# Pairing Charge and Shape on a DUF664 Protein

A surface that mixes charged and nonpolar groups poses a double problem: a binder must cover the hydrophobic patches while compensating the polar groups it takes away from water. The site studied here, on a DUF664 domain-containing protein from Bacillaceae, was of this kind, with carboxylates scattered among aliphatic and aromatic side chains on helices and a C-terminal loop.

Target sequence: MNMYCQSAFHQLEVVIASLSEIIGQLTEEDMQLRPTRGKYSIGELLAHIATIPAADGYITEGASKEKMERFYETVNMKSKDEILDHLFHNFAQLKAQFEYYTEEELQEETTSWWDVRYTRYEWLVQIVAHMYHHRGQLQAMLVHSYNKDLEVLLFE

Starting minibinder, 67 residues: SRRSRYFTKIMMKLFIENIIRKYGPEAVAGMSDEELLELAKTEFGFDLSDDPELAAELIRRVREAVQ

Computed backbone of the complex, before any changes:
């Protein structure tokens, strides 16, 4: 894996470790909390986050809308343990996928089913941004809606 | 790669908790060093192949946790 991908995966390790520490401090009852009607509960957001490395890994390969719909139909995470298991498994699979790419493949563009065209490297940068976006969303929900200012380091 | 000592300890803790929950302590106690390191890489994304001191530390912590 080249130096640039190694740095991106290091930042993914940081976000995944901090998310796991947050999850470890939540109860199963906390997972049902929903700050805004019609938007994610804490548990729904966490299940979404745990799915990202798999879903965005497929997008990096140019997955069709139909493939993504079939993938999302298989997603079923209810408990903290299920969320953690998927988070780490999906991260490991994403890392293995990027170990596979040659330098030339990393510079090739793939097009998402909604017509965004990035190099595979830029898709990896987008995956990092996507994970941190939702960690920020999660933290804001916990702190501002429920006064849960957890003792978790968010950065090294 | 440059992980802080703090985040490395968190990753080890999370891996150990994950495999004990998933497989049970008896199964984990029966895994070889090589099997444990492969699990860390393939199921958890924690590749220690280029850091034998850290790999040895992970194994020691796993063995301690399942005693």
């Amino acid at each position: 894996m080249n130096m640039y991908c190694q740095s991106a995966f290091h930042q993914l390790e940081v976000v995944i470790a901090s998310l796991s520490e947050i999850i470890g401090q939540l109860t199963e009852e906390d997972m049902q909390l929903r700050p805004t009607r019609g938007k994610y509960s804490i548990g729904e957001l966490l299940a979404h986050i745990a799915t990202i490395p798999a879903a965005d890994g497929y997008i990096t390969e140019g997955a069709s809308k139909e493939k993504m719909e079939r993938f999302y139909e298989t997603v079923n995470m209810k408990s903290k343990d299920e969320i953690l298991d998927h988070l780490f498994h999906n991260f490991a699979q994403l890392k293995a996928q990027f170990e596979y790419y040659t330098e030339e493949e990393l510079q090739e563009e793939t097009t998402s089913w909604w017509d965004v065209r990035y190099t595979r490297y830029e898709w990896l940068v987008q995956i990092v941004a996507h994970m941190y976006h939702h960690r920020g969303q999660l933290q804001a929900m916990l702190v501002h809606s429920y006064n849960k200012d957890l003792e978790v380091l968010l950065f090294e | 790669s440059r992980r802080s000592r703090y985040f490395t300890k968190i990753m080890m803790k999370l891996f150990i908790e994950n495999i004990i929950r998933k497989y049970g302590p008896e199964a984990v106690a029966g895994m070889s060093d090589e099997e444990l390191l492969e699990l860390a890489k393939t199921e958890f994304g924690f590749d220690l192949s280029d850091d034998p001191e850290l790999a040895a530390e992970l194994i020691r912590r796993v063995r301690e946790a399942v005693q």

All structures and binding effects were computed, not measured, and the predictions may be mistaken.

The starting binder's first helix ran from the target's Leu153 and Glu156, past Glu21, to Asp81 and Asp85. Its third helix placed Phe44 on the target's Phe88. Each mutant was compared with its parent, the best design up to that point.

## 1. Phe7Leu + Glu43Lys

Relative to the starting design, Phe7Leu + Glu43Lys made the predicted interaction much stronger. In the binder's first helix, Phe7 had packed against the target's Val14, Ala17, Leu153, Phe155 and Glu156. Leu7 kept Val14 and Glu156 and added Glu13. Binder residue 43, in the third helix, only grazed the target with either charge. The smaller, more flexible leucine may have fitted better, although its contribution was not isolated. This mutant became the parent.

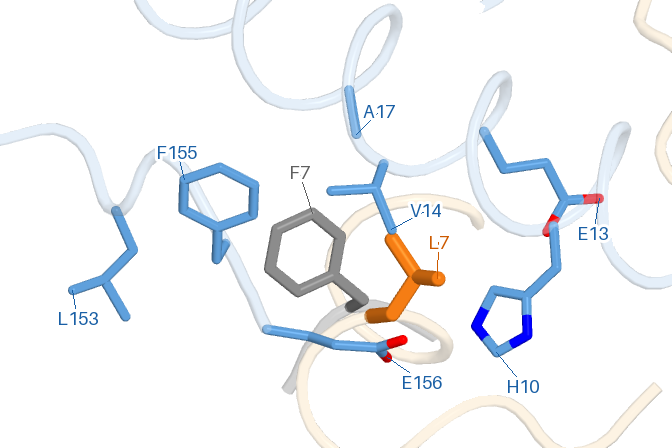
Phe7Leu near the target's Glu13, Val14 and Glu156, with the old side chain gray, the new one orange and target residues blue. Dashes in these pictures mark polar contacts in a single prediction; the description keeps to bonds found in a majority of the models.

## 2. Arg3Lys + Arg21Tyr

Introducing Arg3Lys + Arg21Tyr was predicted to weaken binding greatly. In the binder's N-terminal loop, Lys3 preserved arginine's salt bridge to the target's Glu13 and added packing on His10. In the first helix, Tyr21 still lay against the target's Asp81, but a neutral phenol could not maintain Arg21's salt bridge. That lost ion pair was a plausible cause, and the parent was retained.

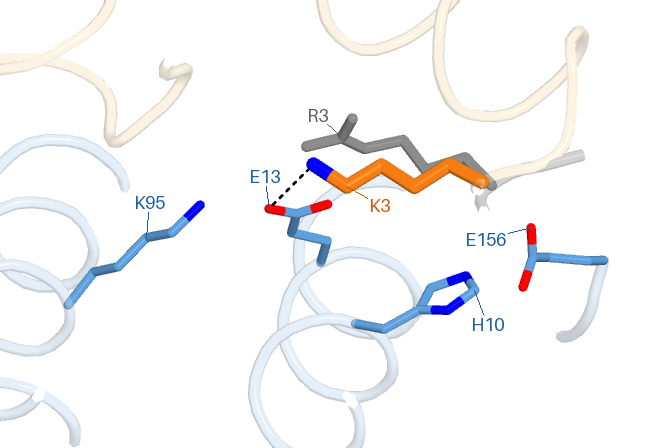
Arg3Lys with the target's His10, Glu13 and Lys95.

## 3. Lys43Arg + Gly45Ala

For Lys43Arg + Gly45Ala, the computed result was a loss of binding relative to the parent. Arg43 remained as peripheral as lysine. Gly45, in the loop after the binder's third helix, had made a backbone hydrogen bond to the target's Lys95, which Ala45 exchanged for packing on Phe91, Ala92 and Lys95. Even a methyl group may have disturbed the backbone geometry that bond required. Neither substitution was kept.

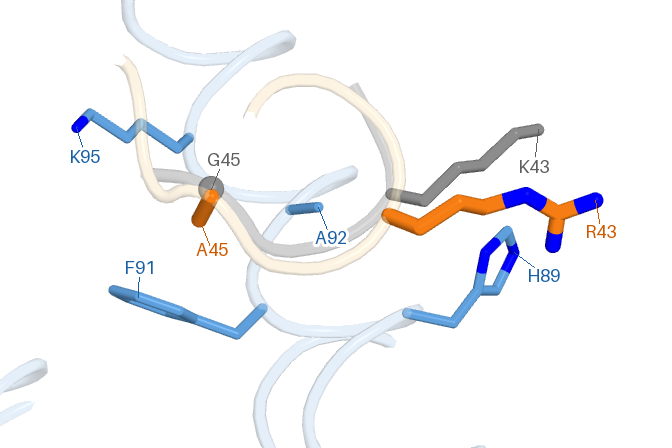
Gly45Ala and Lys43Arg beside the target's His89, Phe91, Ala92 and Lys95.

## 4. Leu7Phe + Lys43His

Compared with the parent, Leu7Phe + Lys43His made the modelled interaction much weaker. The restored phenyl ring rested on the target's Ala17, giving up leucine's contacts with Glu13, Val14 and Glu156, while His43 stayed marginal. New contacts elsewhere, including binder Met11 on the target's Phe88, did not compensate. Together with the first mutant, this suggested a preference for Leu7, though position 43 had changed both times. The parent stood.

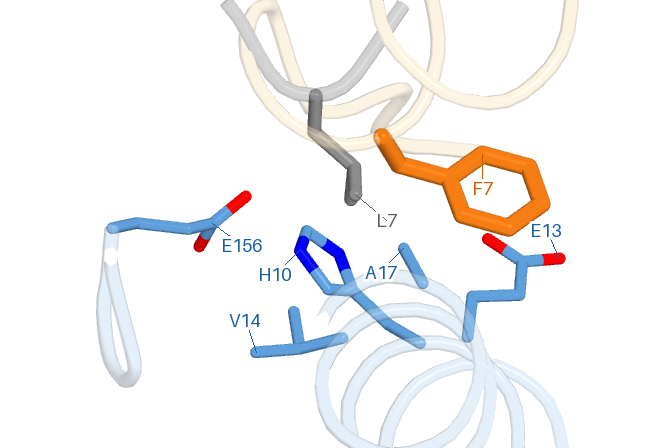
Leu7Phe among the target's Glu13, Val14, Ala17 and Glu156.

## 5. Arg3Phe + Ser4Thr

With Arg3Phe + Ser4Thr, binding was expected to weaken sharply. In the parent's N-terminal loop, Arg3 had paired with the target's Glu13, and Ser4 had hydrogen bonded to Glu156 through both backbone and side chain. Phenylalanine removed the charge, and threonine added a branch beside the hydroxyl. The mutant could not be placed reliably on the target, so the effect of either change remained conjecture. It was discarded.

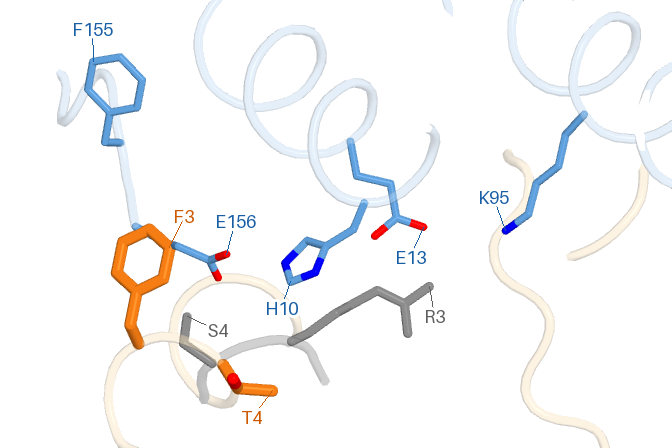
Arg3Phe and Ser4Thr laid onto the parent's pose, near the target's Glu13 and Glu156.

## 6. Ile10Arg + Met12Val + Ile19Val

The prediction for Ile10Arg + Met12Val + Ile19Val was a gain in binding over the parent. All three lay in the binder's first helix. Ile10 had merely packed against the target's Glu21, whereas Arg10 formed a salt bridge with it and hydrogen bonded to the backbone of Leu153. Binder Lys13 lost its own bridge to Glu21.

A guanidinium group can link a carboxylate and a backbone carbonyl, which made Arg10 the likeliest contributor. Positions 12 and 19 had no persistent target contact before or after, but could have acted through the fold. All three substitutions were carried forward.

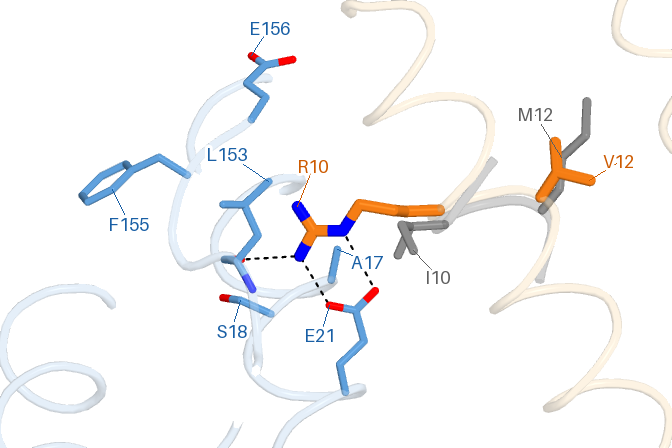
Ile10Arg and Met12Val, shown with the target's Glu21, Leu153 and Phe155.

## 7. Arg21His + Lys43Thr

Against the new parent, Arg21His + Lys43Thr made the predicted interaction far weaker. Binder Arg21 had bridged the target's Asp81 and Asp85 and packed on Leu84. The shorter, largely neutral His21 reached only Asp81, through packing and a hydrogen bond. Thr43 gained a backbone hydrogen bond with the target's His89, but binder Gly45 lost its bond to Lys95. The results again suggested a need for charge at position 21. The mutant was dropped.

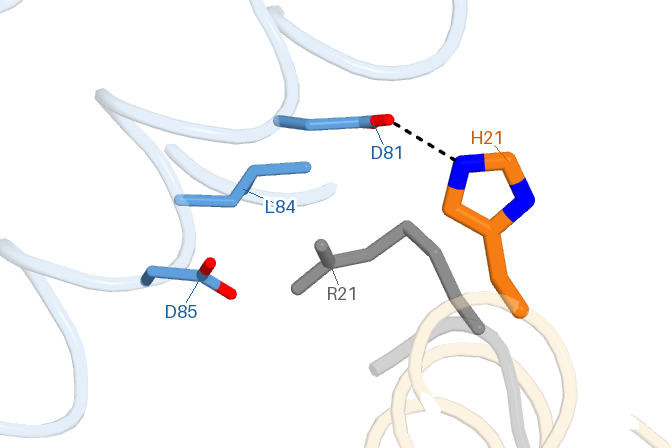
Arg21His facing the target's Asp81, Leu84 and Asp85.

## 8. Phe44Trp + Gly45Asn

Introducing Phe44Trp + Gly45Asn was predicted to reduce binding greatly. Trp44 packed on the target's Phe88, as phenylalanine had. Asn45 touched the target's Phe91 and replaced glycine's backbone bond to Lys95 with a side-chain bond. Binder Asp47 also escaped the like charge of the target's Glu99. These contacts did not explain the loss, although two larger neighbors may have strained the loop. The parent was retained.

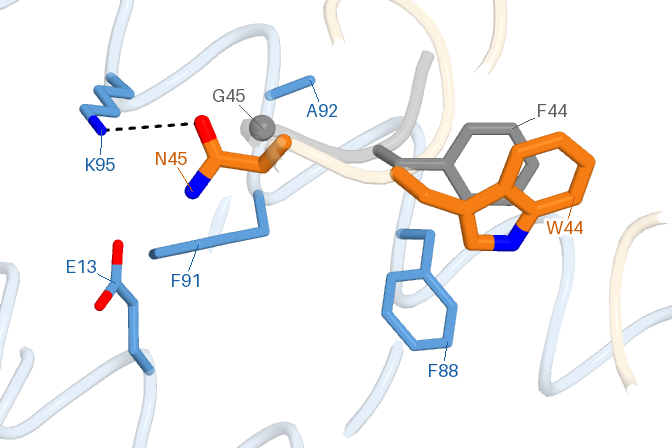
Gly45Asn and Phe44Trp against the target's Phe88, Phe91 and Lys95.

## 9. Ser1Leu + Ser4Lys

For Ser1Leu + Ser4Lys, the computed outcome was a large loss of binding. The binder's Ser1 had packed on the target's Ser7 and hydrogen bonded to His10, while Ser4 had bonded to Glu156. Neither replacement held a lasting contact, and binder Leu7 shifted from Glu156 toward His10 and Glu13. Small hydroxyl groups apparently secured this loop better than longer side chains did. Both serines were kept.

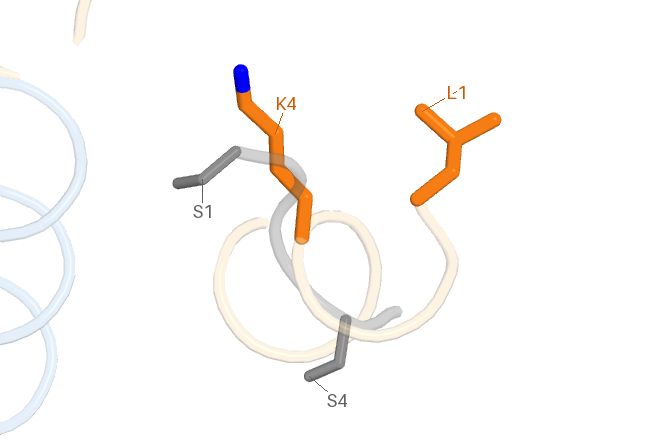
Ser1Leu and Ser4Lys, with the old binder laid onto the new pose and no target residue near enough to draw.

## 10. Tyr6Arg + Lys43Glu

Relative to the parent, Tyr6Arg + Lys43Glu made the modelled interaction stronger. In the first helix, Arg6 preserved tyrosine's packing on the target's Leu153 and added a hydrogen bond to the backbone of Glu156. Glu43, unlike the lysine it replaced, bonded to the target's His89 through both backbone and side chain. Binder Arg10 also gained packing on Leu153, and Lys22 on Asp85.

Either substitution could have helped. Glutamate had been only marginal at position 43 in the starting design, so its new role seemed to depend on its surroundings. This mutant became the parent.

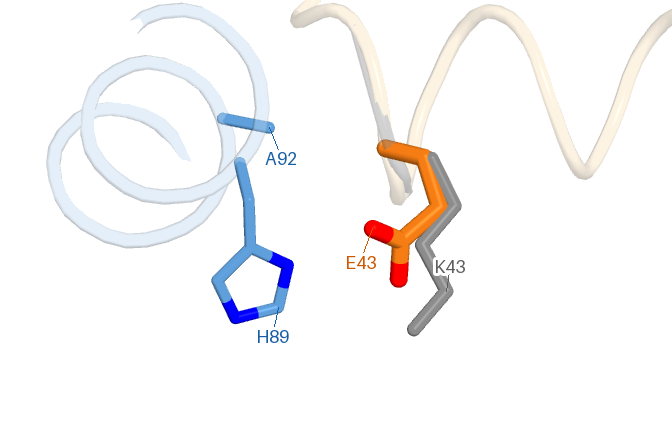
Lys43Glu beside the target's His89 and Ala92.

## 11. Arg21Gln + Lys22Gly + Phe44Ser

With Arg21Gln + Lys22Gly + Phe44Ser, binding was expected to fall steeply. The substitutions removed both positive charges facing the target's Asp81 and Asp85, along with the ring covering Phe88. Glycine could also have destabilized the first helix. No dependable binding mode emerged, and the damage could not be apportioned. The parent stood.

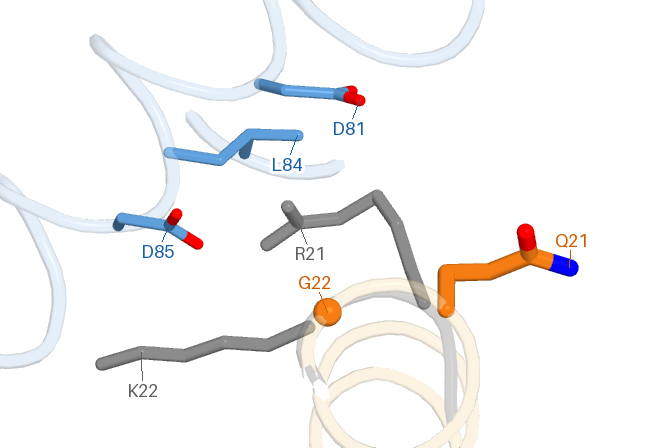
Arg21Gln and Lys22Gly laid onto the parent's pose, opposite the target's Asp81, Leu84 and Asp85.

## 12. Arg10Glu + Asn18Val + Thr42Lys

The prediction for Arg10Glu + Asn18Val + Thr42Lys was much poorer binding than the parent's. Binder Arg10 had linked the target's Glu21 to the backbone of Leu153 and Phe155. Asn18 had packed on Phe88, and Thr42 had only brushed Ala92 and Gln93. A glutamate at position 10 would be expected to repel Glu21, but the mutant's placement was too uncertain to confirm this. It was set aside.

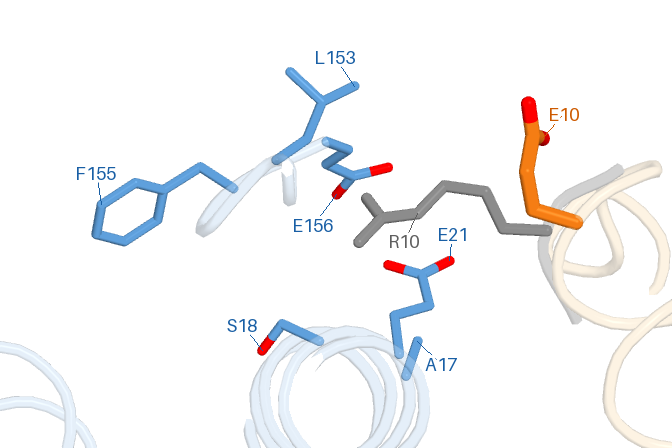
Arg10Glu laid onto the parent's pose, near the target's Glu21, Leu153 and Phe155.

## 13. Arg6Gln + Arg21Asp

Compared with the parent, Arg6Gln + Arg21Asp made the predicted interaction weaker. Binder Gln6 packed on the target's Leu153 and Glu156 but lacked arginine's hydrogen bond. Asp21 replaced the salt bridges with a like charge near the target's Asp81. Binder Lys22 formed a bridge to Asp85, perhaps explaining why this charge reversal cost less than earlier mutants with neutral residues at position 21. Neither substitution was kept.

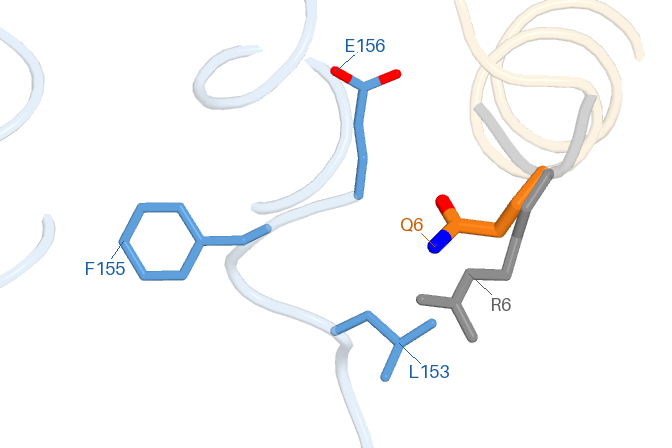
Arg6Gln alongside the target's Leu153, Phe155 and Glu156.

## 14. Ser1Asn + Phe44Val

Introducing Ser1Asn + Phe44Val was predicted to weaken binding greatly. Binder Asn1 bonded to the target's Ser7 instead of His10, and Val44 still touched Phe88. Elsewhere, the binder's Arg10, Leu14 and Lys22 lost packing on the target's Leu153, Glu21 and Asp85, respectively. Since mutants with larger and smaller residues at position 44 had both fared poorly, phenylalanine's particular shape may have mattered. The parent was retained.

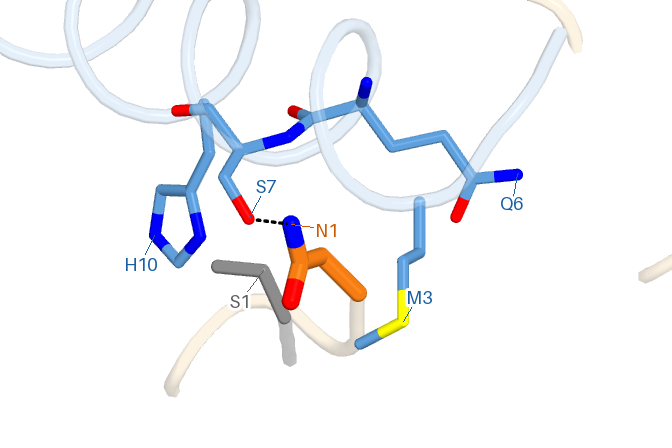
Ser1Asn near the target's Gln6, Ser7 and His10.

## 15. Arg10Lys + Glu43Phe

For Arg10Lys + Glu43Phe, the computed result was a large loss of binding. Lysine kept the charge but lacked the broad guanidinium group with which Arg10 had spanned the target's Glu21 and C-terminal backbone. Phenylalanine could not reproduce Glu43's side-chain bond to the target's His89. Either might have been responsible, as no trustworthy pose was obtained. The mutant was dropped.

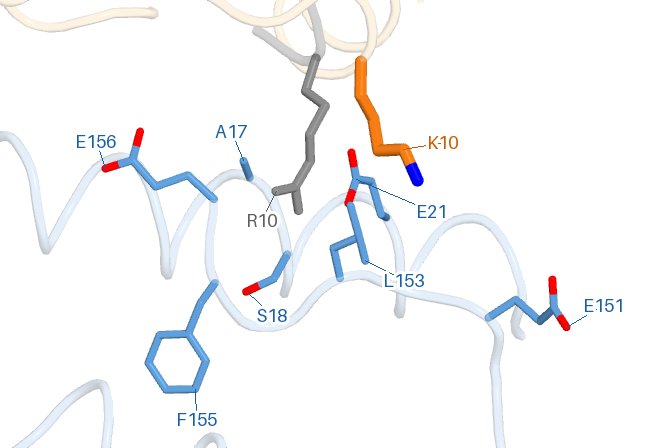
Arg10Lys laid onto the parent's pose, with the target's Glu21, Leu153 and Phe155.

## 16. Ser4Arg + Lys22Ser

Against the parent, Ser4Arg + Lys22Ser made the modelled interaction far weaker. Despite its complementary charge, Arg4 lost serine's bonds to the target's Glu156 and found no stable partner, much like Lys4 earlier. Binder Ser1 and Arg3 also lost their polar links to the target's His10 and Glu13, suggesting a displaced loop. Ser22 scarcely reached the target's Asp85, where lysine had packed. The parent stood.

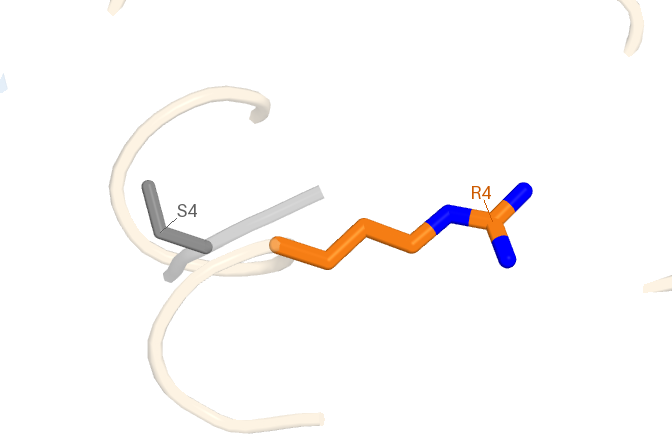
Ser4Arg, with the old binder laid onto the new pose and no target residue within drawing range.

## 17. Arg2Phe + Arg6Phe

With Arg2Phe + Arg6Phe, binding was expected to weaken. Phe2 packed on the target's Gln6 and His10, where Arg2 had only skimmed His10. Phe6 covered the target's Leu153 and Glu156 but lost the hydrogen bond to the latter. Bonds from binder Ser1 to His10, Ser4's backbone to Glu156 and Arg10 to Phe155 also disappeared. Aromatic packing apparently did not repay these losses, and the mutant was not kept.

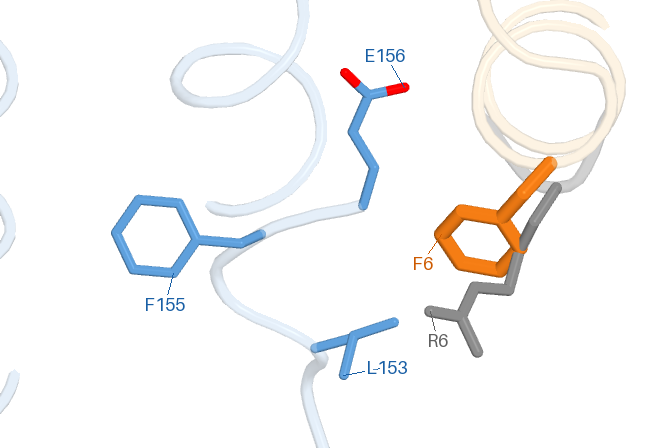
Arg6Phe against the target's Leu153, Phe155 and Glu156.

## What the target asked of a binder

The best design was mutant 10, which differed from the start by Tyr6Arg + Phe7Leu + Ile10Arg + Met12Val + Ile19Val. It was predicted to bind much more strongly, with a confidently modelled interface.

Final sequence: SRRSRRLTKRMVKLFIENVIRKYGPEAVAGMSDEELLELAKTEFGFDLSDDPELAAELIRRVREAVQ

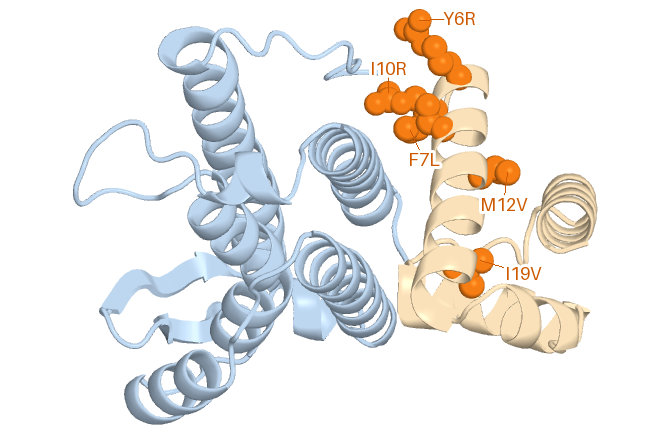
The final complex, with the target pale blue, the binder pale orange and side chains that differ from the start as orange spheres.

Because substitutions always came in groups, the preferences at individual positions remained inferences. Along the binder's first helix, the predictions favored arginines that combined packing with polar bonds: Arg6 at the target's Glu156 backbone, Arg10 between Glu21 and the C-terminal loop, and Arg21 across Asp81 and Asp85. Leucine was preferred to phenylalanine at position 7, against the target's Val14.

In the N-terminal loop, they favored serines at positions 1 and 4, bonding to the target's His10 and Glu156, with Arg3 paired to Glu13. At the third helix and following loop, they favored Glu43 at the target's His89, Phe44 on Phe88 and Gly45 bonding through its backbone to Lys95.

The predictions argued against long side chains at binder position 4, any tested replacement of Arg10 or Arg21, resizing Phe44, adding a side chain at position 45, and trading hydrogen bonds for aromatic bulk.